This site on a transglycosylase from the Bacillus cereus group posed a problem of mixed chemistry. Its strands and N-terminal loops presented aromatic and aliphatic side chains, while its helices set exposed aromatic rings among acids, amides and arginines. A binder, here a nanobody, had to cover the nonpolar surfaces without leaving the neighbouring polar groups buried and unpaired. All structures and outcomes below came from computation, so they are plausible predictions that no measurement has verified.

Target sequence: MKPVKAQCEKCNHVFTVRFHKLRLSNQVDKHFFICPKCKEEYVSYYSNRKMRQLQDEISEMYSRFRKCKTEEEAGVLDMKLQKRQAEYERIRDELKTKVEGE

Starting nanobody: QVQLVESGGGSVQAGGSLRLSCAASGSSFDILRMGWYRQAPGKQRELVAAIINGSFTIYADFVKGRFTISRDNAKNTVYLQMNSLKPEDTAVYYCKARATHLYFPGVFESYWGQGTQVTVSS

In silico complex, binder last:
């Protein structure tokens, strides 16, 4: 896994990102990192159980493209994938709004 | 984070050709799907073509073999070769990428470019 680098927006320090996970409430996780110099916190995303389930399903569907033998098969799989991705994005956006609005 | 920069838009006469490019930049991501969407005034944004896992291509029905999507995996760049252009192809063309984060496997984000205008006159 390649190291992730970031530049802190507050103090301009460049550092290797270290991701943290914090359980906020029933099945909601906050994923974030901290600038090691100024300690500014940066939230990457929030997840809940449905999002984690969709992540697994979407990952599996992408791996299935290697087994497609025709453009028609790939098109059908892509259509199903677009539906799952849309649901993932909807829940992600709703969850972010709910958590940060509160 | 992924940034997408489109280029290659412009004006041509019907029957002409244009080649769009979309370069993806940024670190810590793996691009799973890249493609082109278009939006004409007063219409919904619609898929034109996509390339999945760098190898499988899909096209909207209206393309009918006139457009070809390709990818240079070494540069994270996607091209749309548009031939036999028609006035109804006039639209803003948007690059879209779907990527997974290398550190958070299974996290999927979508990124859009700013758009490039394609105008086809009769």
């Amino acid at each position: 896994m390649k190291p992730v680098k970031a530049q802190c927006e507050k103090c301009n320090h460049v550092f290797t990102v270290r991701f943290h996970k914090l359980r906020l409430s029933n099945q909601v996780d906050k994923h974030f990192f901290i600038c090691p110099k100024c300690k500014e916190e940066y939230v990457s995303y929030y997840s809940n159980r449905k999002m984690r389930q969709l992540q697994d399903e979407i990952s599996e569907m992408y791996s299935r493209f290697r087994k497609c033998k025709t453009e028609e098969e790939a098109g059908v799989l892509d259509m199903k994938l677009q539906k799952r991705q849309a649901e993932y994005e909807r829940i992600r956006d709703e969850l972010k709004t709910k958590v940060e609005g509160e | 984070q992924v940034q997408l920069v489109e280029s290659g838009g412009g004006s041509v006469q019907a029957g002409g050709s244009l080649r769009l490019s979309c370069a993806a930049s940024g670190s810590s991501f793996d691009i799973l799907r890249m493609g082109w969407y278009r939006q004409a005034p007063g219409k919904q944004r619609e898929l034109v073509a996509a390339i999945i896992n760098g190898s499988f291509t899909i096209y909207a029905d209206f393309v009918k073999g006139r457009f070809t999507i390709s990818r240079d995996n070494a540069k994270n760049t996607v091209y749309l070769q548009m031939n036999s252009l028609k006035p109804e192809d006039t639209a803003v063309y948007y690059c879209k990428a779907r990527a997974t984060h290398l550190y958070f496997p299974g996290v999927f984000e979508s990124y859009w470019g700013q758009g490039t205008q394609v105008t086809v006159s009769s």

Residues are numbered sequentially along each chain, not by an antibody scheme. Each mutant was built on the current lead and compared with it, beginning with the starting nanobody.

## Mutant 1: S28W/F56K

S28W/F56K, when placed in the starting nanobody, shifted predicted binding favorably. In CDR1, S28 had touched only target V4, whereas W28 also reached target A6 and F33 and hydrogen-bonded to the K5 backbone. In CDR2, K56 kept the contact with target F65 and added a hydrogen bond to the C68 backbone. Either the broad indole or the new donor could have supplied the gain, and both were carried forward.

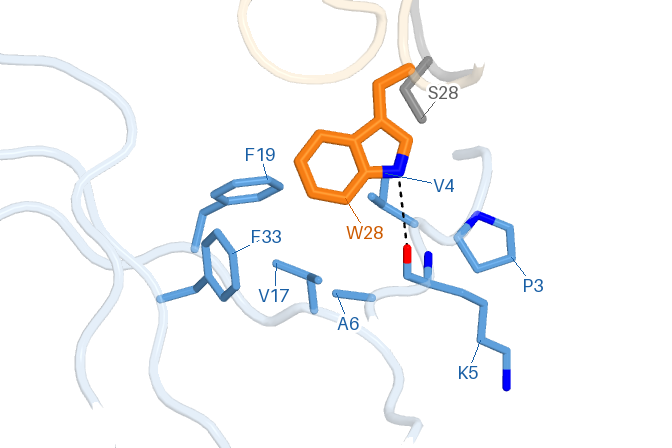
S28W beside target V4, K5, A6 and F33, with the old side chain gray, the new one orange and target residues blue. Dashes in these pictures mark polar contacts in a single prediction; the text follows the consensus of the predictions, so the two can differ.

## Mutant 2: N53P/S110T

With N53P/S110T, the binder was predicted to underperform the current lead by a wide margin. N53 in CDR2 had hydrogen-bonded to the backbone of target Y62, and S110 in CDR3 to target E89. The mutant could not be placed reliably on the target. Proline may have distorted CDR2, but its effect was not separable from threonine's.

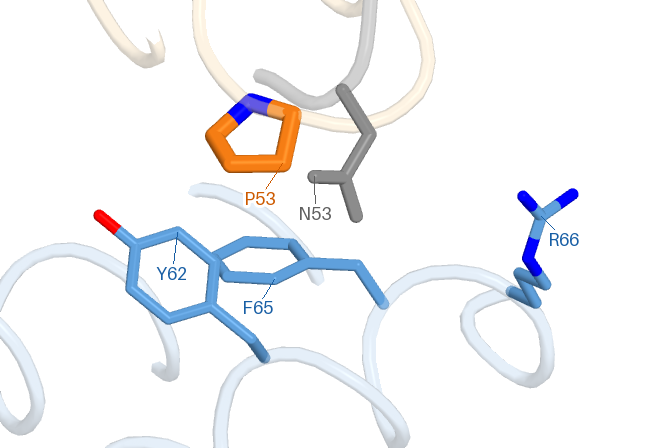
N53P beside target Y62, F65 and R66.

## Mutant 3: L102I/E109D

Carrying L102I/E109D, the binder was expected to attach about as firmly as the current lead. Neither side chain at CDR3 position 102 made a lasting contact, and D109 preserved the salt bridge from E109 to target R92. That charge pair apparently tolerated a shorter acid. Neither substitution was kept.

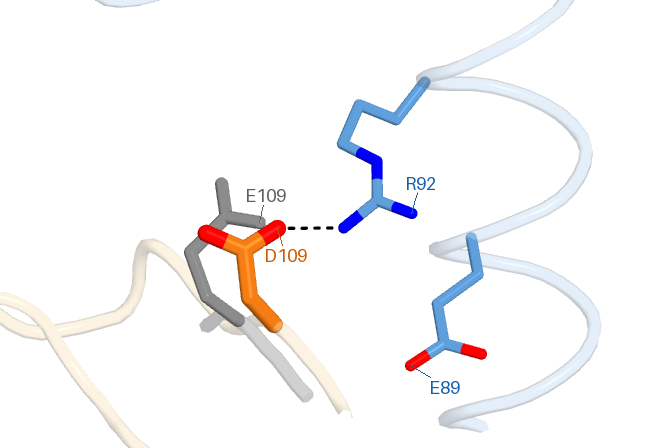
E109D near target E89 and R92.

## Mutant 4: L32I/F108D

L32I/F108D left the nanobody a far weaker binder in the prediction, with no dependable bound arrangement. L32 in CDR1 had rested on target Y62. F108 in CDR3 had lain among target Q55, I58, Y62, Q85 and Y88, its backbone hydrogen-bonding to Y88 and R92. Burying a carboxylate in place of that ring was probably costly, though L32I may have contributed.

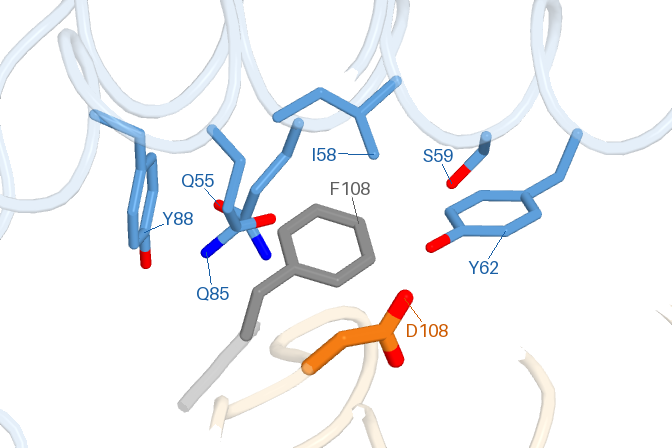
F108D among target Q55, I58, Y62, Q85 and Y88.

## Mutant 5: F104M/E109Q

When F104M/E109Q was introduced, modelled binding weakened sharply. In CDR3, F104 had fitted against target F19, H31 and Y45, and E109 had paired with target R92. The mutant lost a rigid ring and a negative charge together, and its position on the target was too uncertain to show which mattered.

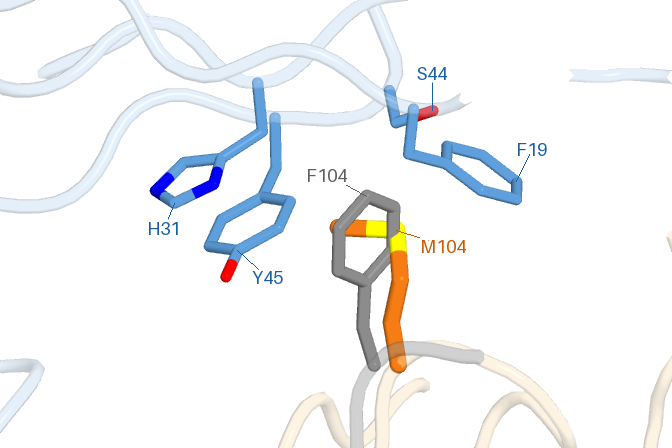
F104M beside target F19, H31, S44 and Y45.

## Mutant 6: Y103V/F104A

What Y103V/F104A produced was weaker predicted binding. In CDR3, V103 retained the tyrosine's contact with target F19 and added V4, but A104 no longer reached target F19, H31 or Y45. Binder W28 also lost its hold on target K5 and F33. A methyl group was probably too small for the surface facing position 104, although the two substitutions were not separated.

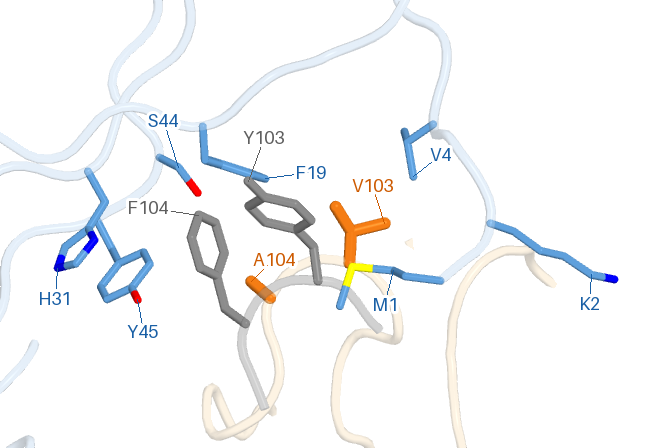
Y103V/F104A near target V4, F19, H31 and Y45.

## Mutant 7: K56R

Placed in the current lead, K56R left computed binding about where it was. Arginine kept the hydrogen bond to the target C68 backbone, added one to the F65 backbone, and lay against C68 and A74 instead of F65. Elsewhere, binder W28 lost its bond to target K5. Either long, basic side chain seemed to suit these backbone groups, and K56 stayed.

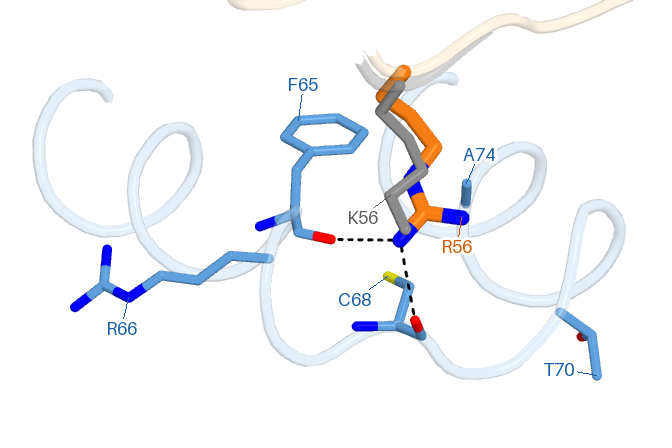
K56R beside target F65, C68 and A74.

## Mutant 8: I52L

Assessed with I52L, the binder fell far below the current lead in predicted binding. I52 in CDR2 had nestled against target Y62, F65 and D78, and with leucine no credible complex emerged. Because the two residues are isomers of similar hydrophobicity, the likely cause was shape: isoleucine branches next to the backbone, leucine one carbon farther out.

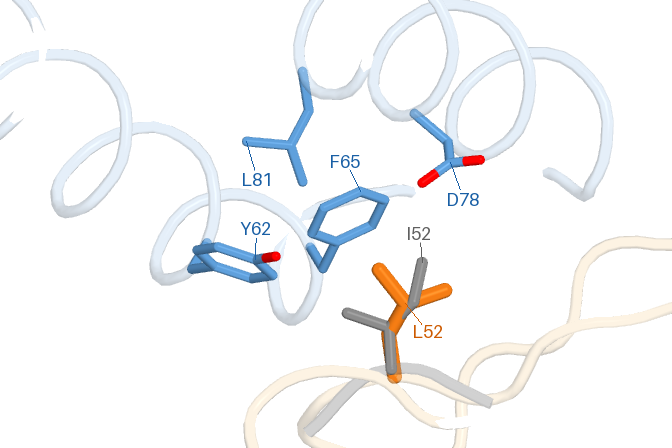
I52L among target Y62, F65, D78 and L81.

## Mutant 9: I58F/F104L

Carrying I58F/F104L, the binder was predicted to attach much less firmly. Binder I58 in CDR2 had contacted target A74 and D78, while F104 had covered target F19, H31 and Y45. The mutant had no well-defined placement. A phenyl ring at 58 might have crowded the target helix, but this pair alone could not assign the loss.

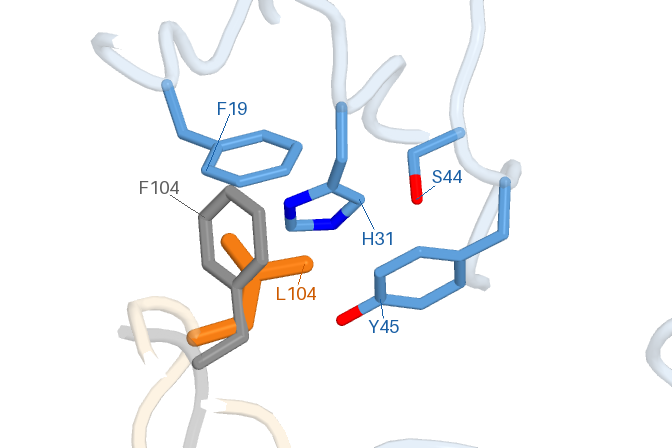
F104L beside target F19, H31, S44 and Y45.

## Mutant 10: N53L/V107Y

N53L/V107Y made the nanobody a stronger binder in the model. In CDR2, L53 traded a hydrogen bond to the target Y62 backbone for packing against Y62 and R66. In CDR3, Y107 kept valine's contact with target Y45 and extended to M51. Binder Y103 gained a bond to the target K2 backbone, while W28 lost its bond to target K5. Covering more nonpolar surface plausibly helped, and both substitutions entered the current lead.

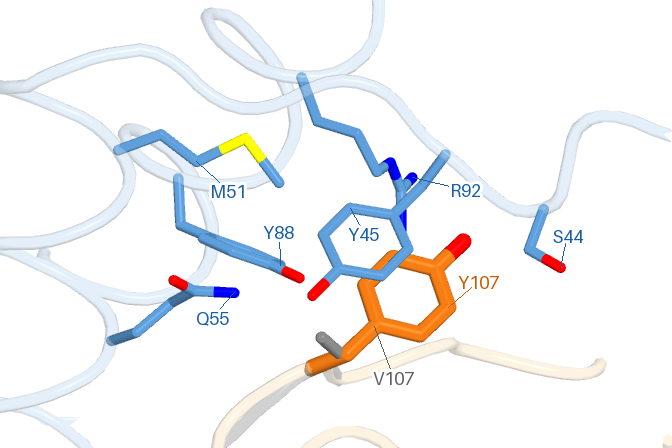
V107Y near target S44, Y45 and M51.

## Mutant 11: G106Q/Y107L

When G106Q/Y107L was introduced into CDR3, predicted binding stayed about the same. Q106 kept glycine's backbone hydrogen bond to target Q55, leaned on that residue and bonded to target D56 and S59. L107 held target Y45 but not M51. Binder R98 exchanged its salt bridge with target E89 for a hydrogen bond to Q82, and binder W28 left target F33. Gains and losses may have cancelled, and the pair was not adopted.

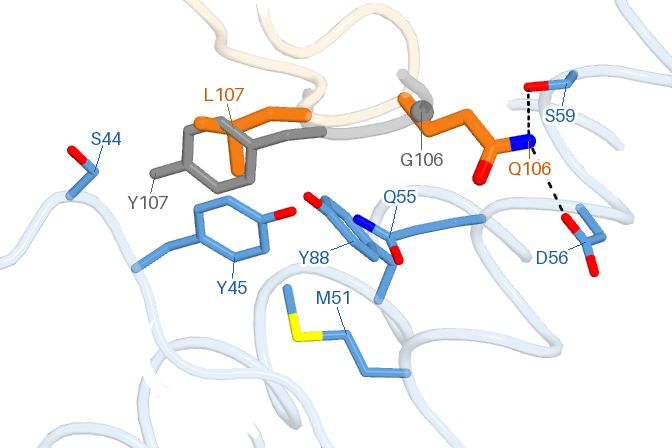
G106Q/Y107L near target Y45, M51, Q55, D56 and S59.

## Mutant 12: F104L

What F104L produced on its own was tighter computed binding, and it was carried forward. Leucine touched target F19, H31 and Y45 as phenylalanine had. Binder Y107 now lay against target S44 and hydrogen-bonded to its backbone, and binder W28 gained target A6. The smaller side chain may have let CDR3 settle more closely. This cast suspicion on I58F in mutant 9, although the current lead had changed in between.

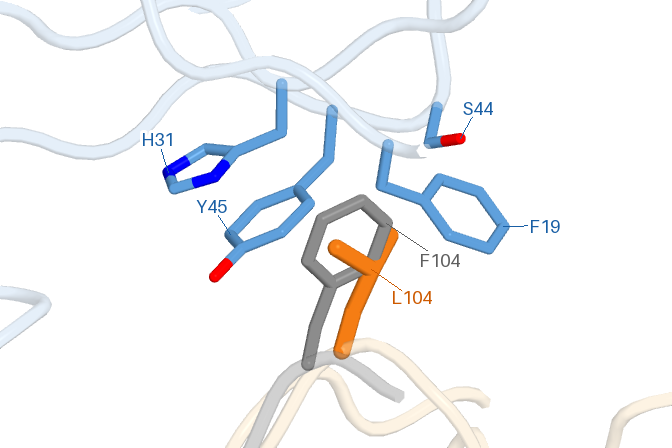
F104L with target F19, H31, S44 and Y45.

## Mutant 13: T57Y/R98L

T57Y/R98L, placed in the current lead, left modelled binding essentially unmoved. Position 57 in CDR2 only grazed target E71 with either residue. In CDR3, L98 gave up arginine's salt bridge to target E89, kept Q85 and reached Y62, while binder L53 lost target R66. New packing may have offset the lost charge pair. Neither substitution was retained.

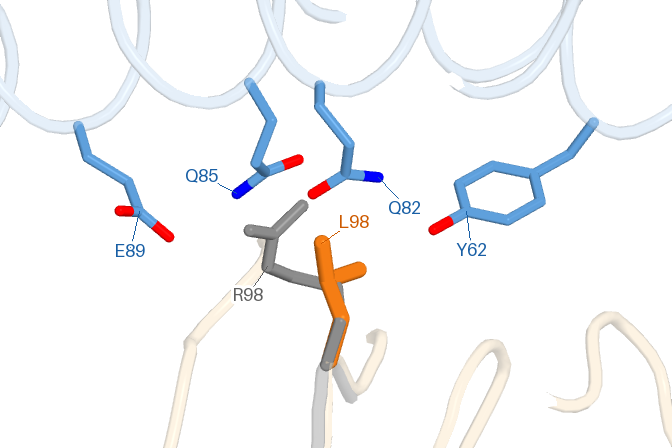
R98L near target Y62, Q82, Q85 and E89.

## Mutant 14: Y59W/L104F

With Y59W/L104F, the binder was predicted to underperform the current lead severely. In CDR2, W59 hydrogen-bonded to target E71, which Y59 had merely brushed. F104 touched target F19, S44 and Y45 but not H31, and binder Y107 lost both its packing and its hydrogen bond at target S44. This fitted the idea that leucine at 104 made room for Y107, though W59 may have added to the loss.

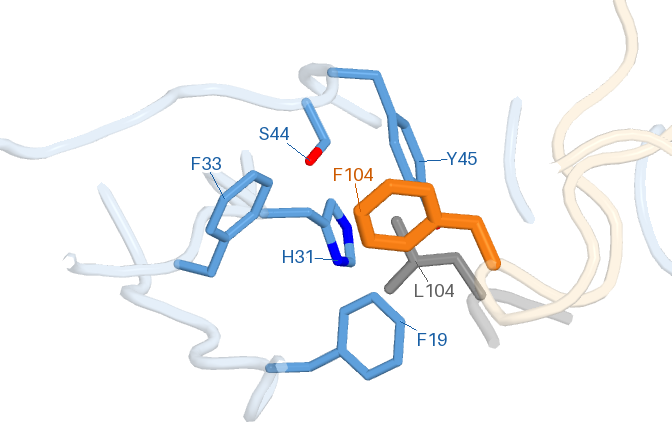
L104F beside target F19, H31, S44 and Y45.

## Mutant 15: Y59H/Y107W

Carrying Y59H/Y107W, the binder was expected to hold the target far less firmly. H59 turned a marginal contact with target E71 into hydrogen bonds. W107 stayed on target Y45 but lost tyrosine's interactions with S44, perhaps because indole lacks the hydroxyl and differs in shape. Among other shifts, binder W28 lost target F19 and binder I52 lost target D78. Again, bonding to target E71 did not rescue the pair.

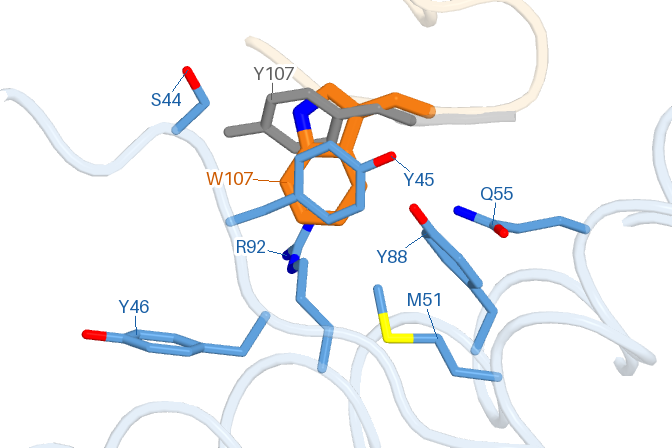
Y107W near target S44, Y45 and M51.

## Mutant 16: I52L/R98K

I52L/R98K left the nanobody a much weaker predicted binder, without a trustworthy position on the target. I52 had sat against target Y62, F65 and D78, and R98 had touched target Q85 and paired with E89. Lysine preserved the charge, whereas I52L alone had already caused a similar collapse, making it the likelier cause.

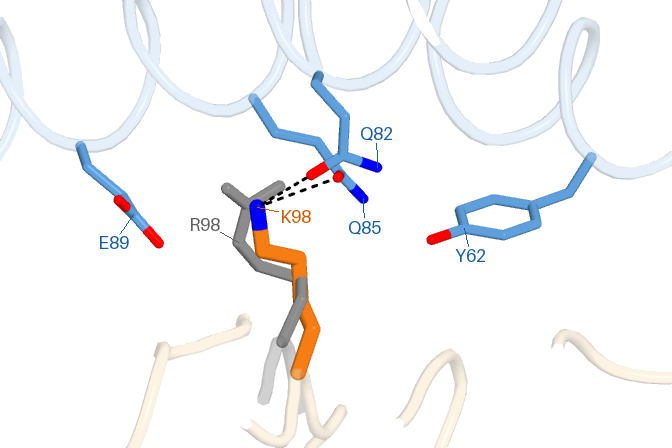
R98K near target Y62, Q82, Q85 and E89.

## Mutant 17: L32W

When L32W was introduced into CDR1, computed binding weakened. Tryptophan, like leucine, contacted only target Y62. Contacts appeared elsewhere, including a hydrogen bond from binder R33 to target Q82, but binder Y107 lost target S44 and the F108 backbone lost its bond to target Y88. The bulkier ring may have shifted the nanobody enough to disturb CDR3.

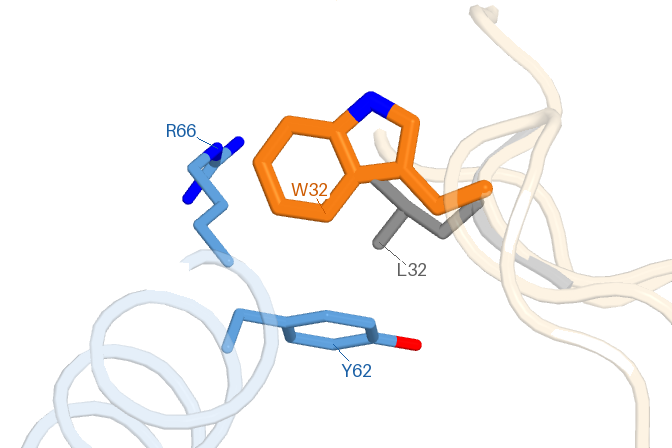
L32W beside target Y62 and R66.

## Mutant 18: W28G/I58V

What W28G/I58V produced was far weaker predicted binding. W28 had spread across target V4, A6, V17, F19 and F33, and glycine held none of them. Binder V58 still met target A74 and D78, although binder I52 lost target D78 and Y107 lost target S44. Uncovering the hydrophobic patch was the most plausible cause, but I58V was not tested alone.

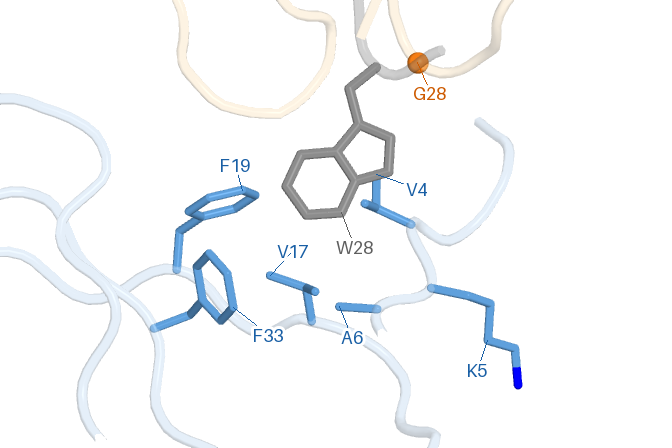
W28G beside target V4, A6, V17, F19 and F33.

## The resulting design

The best design was mutant 12, which carried S28W/N53L/F56K/F104L/V107Y. It was predicted to bind far better than the starting nanobody, and its interface was modelled with confidence.

Final sequence: QVQLVESGGGSVQAGGSLRLSCAASGSWFDILRMGWYRQAPGKQRELVAAIILGSKTIYADFVKGRFTISRDNAKNTVYLQMNSLKPEDTAVYYCKARATHLYLPGYFESYWGQGTQVTVSS

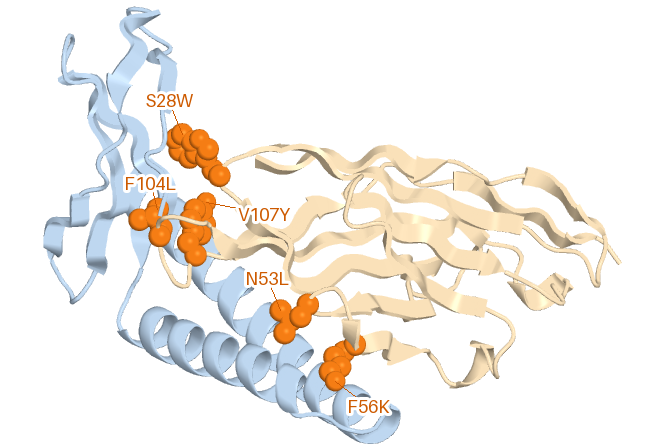
The whole final complex, with the target pale blue, the binder pale orange and side chains that differ from the start as orange spheres.

On the target's strands and N-terminal loops, the predictions favored well-fitted hydrophobic cover. That meant a large aromatic at binder position 28 over the patch around target V4, F19 and F33, leucine rather than phenylalanine at 104, and tyrosine at 107 against target S44 and Y45. Binder H101 and Y103 completed the cover of target F19.

Along the helices, the favored design used isoleucine at binder positions 52 and 58, leucine at 32 and 53, and phenylalanine at 108. Polar partners surrounded these: lysine or arginine at 56 for the target C68 backbone, R33 for target D78, an acid at 109 for target R92, and R98 and S110 for target E89. The salt bridge from binder R98 appeared replaceable.

The clearest things to avoid in the binder, each tested alone, were leucine at 52 and tryptophan at 32. The predictions also disfavored pairs containing glycine at 28, proline at 53, phenylalanine at 58, alanine or methionine at 104, tryptophan at 107 or aspartate at 108, though the partner substitutions could share the blame. Mutants with added hydrogen bonds to target D56, S59 or E71 showed no net gain. Overall, the predictions favored nonpolar side chains matched in shape to each patch, with the charge pairs to target D78 and R92 left in place.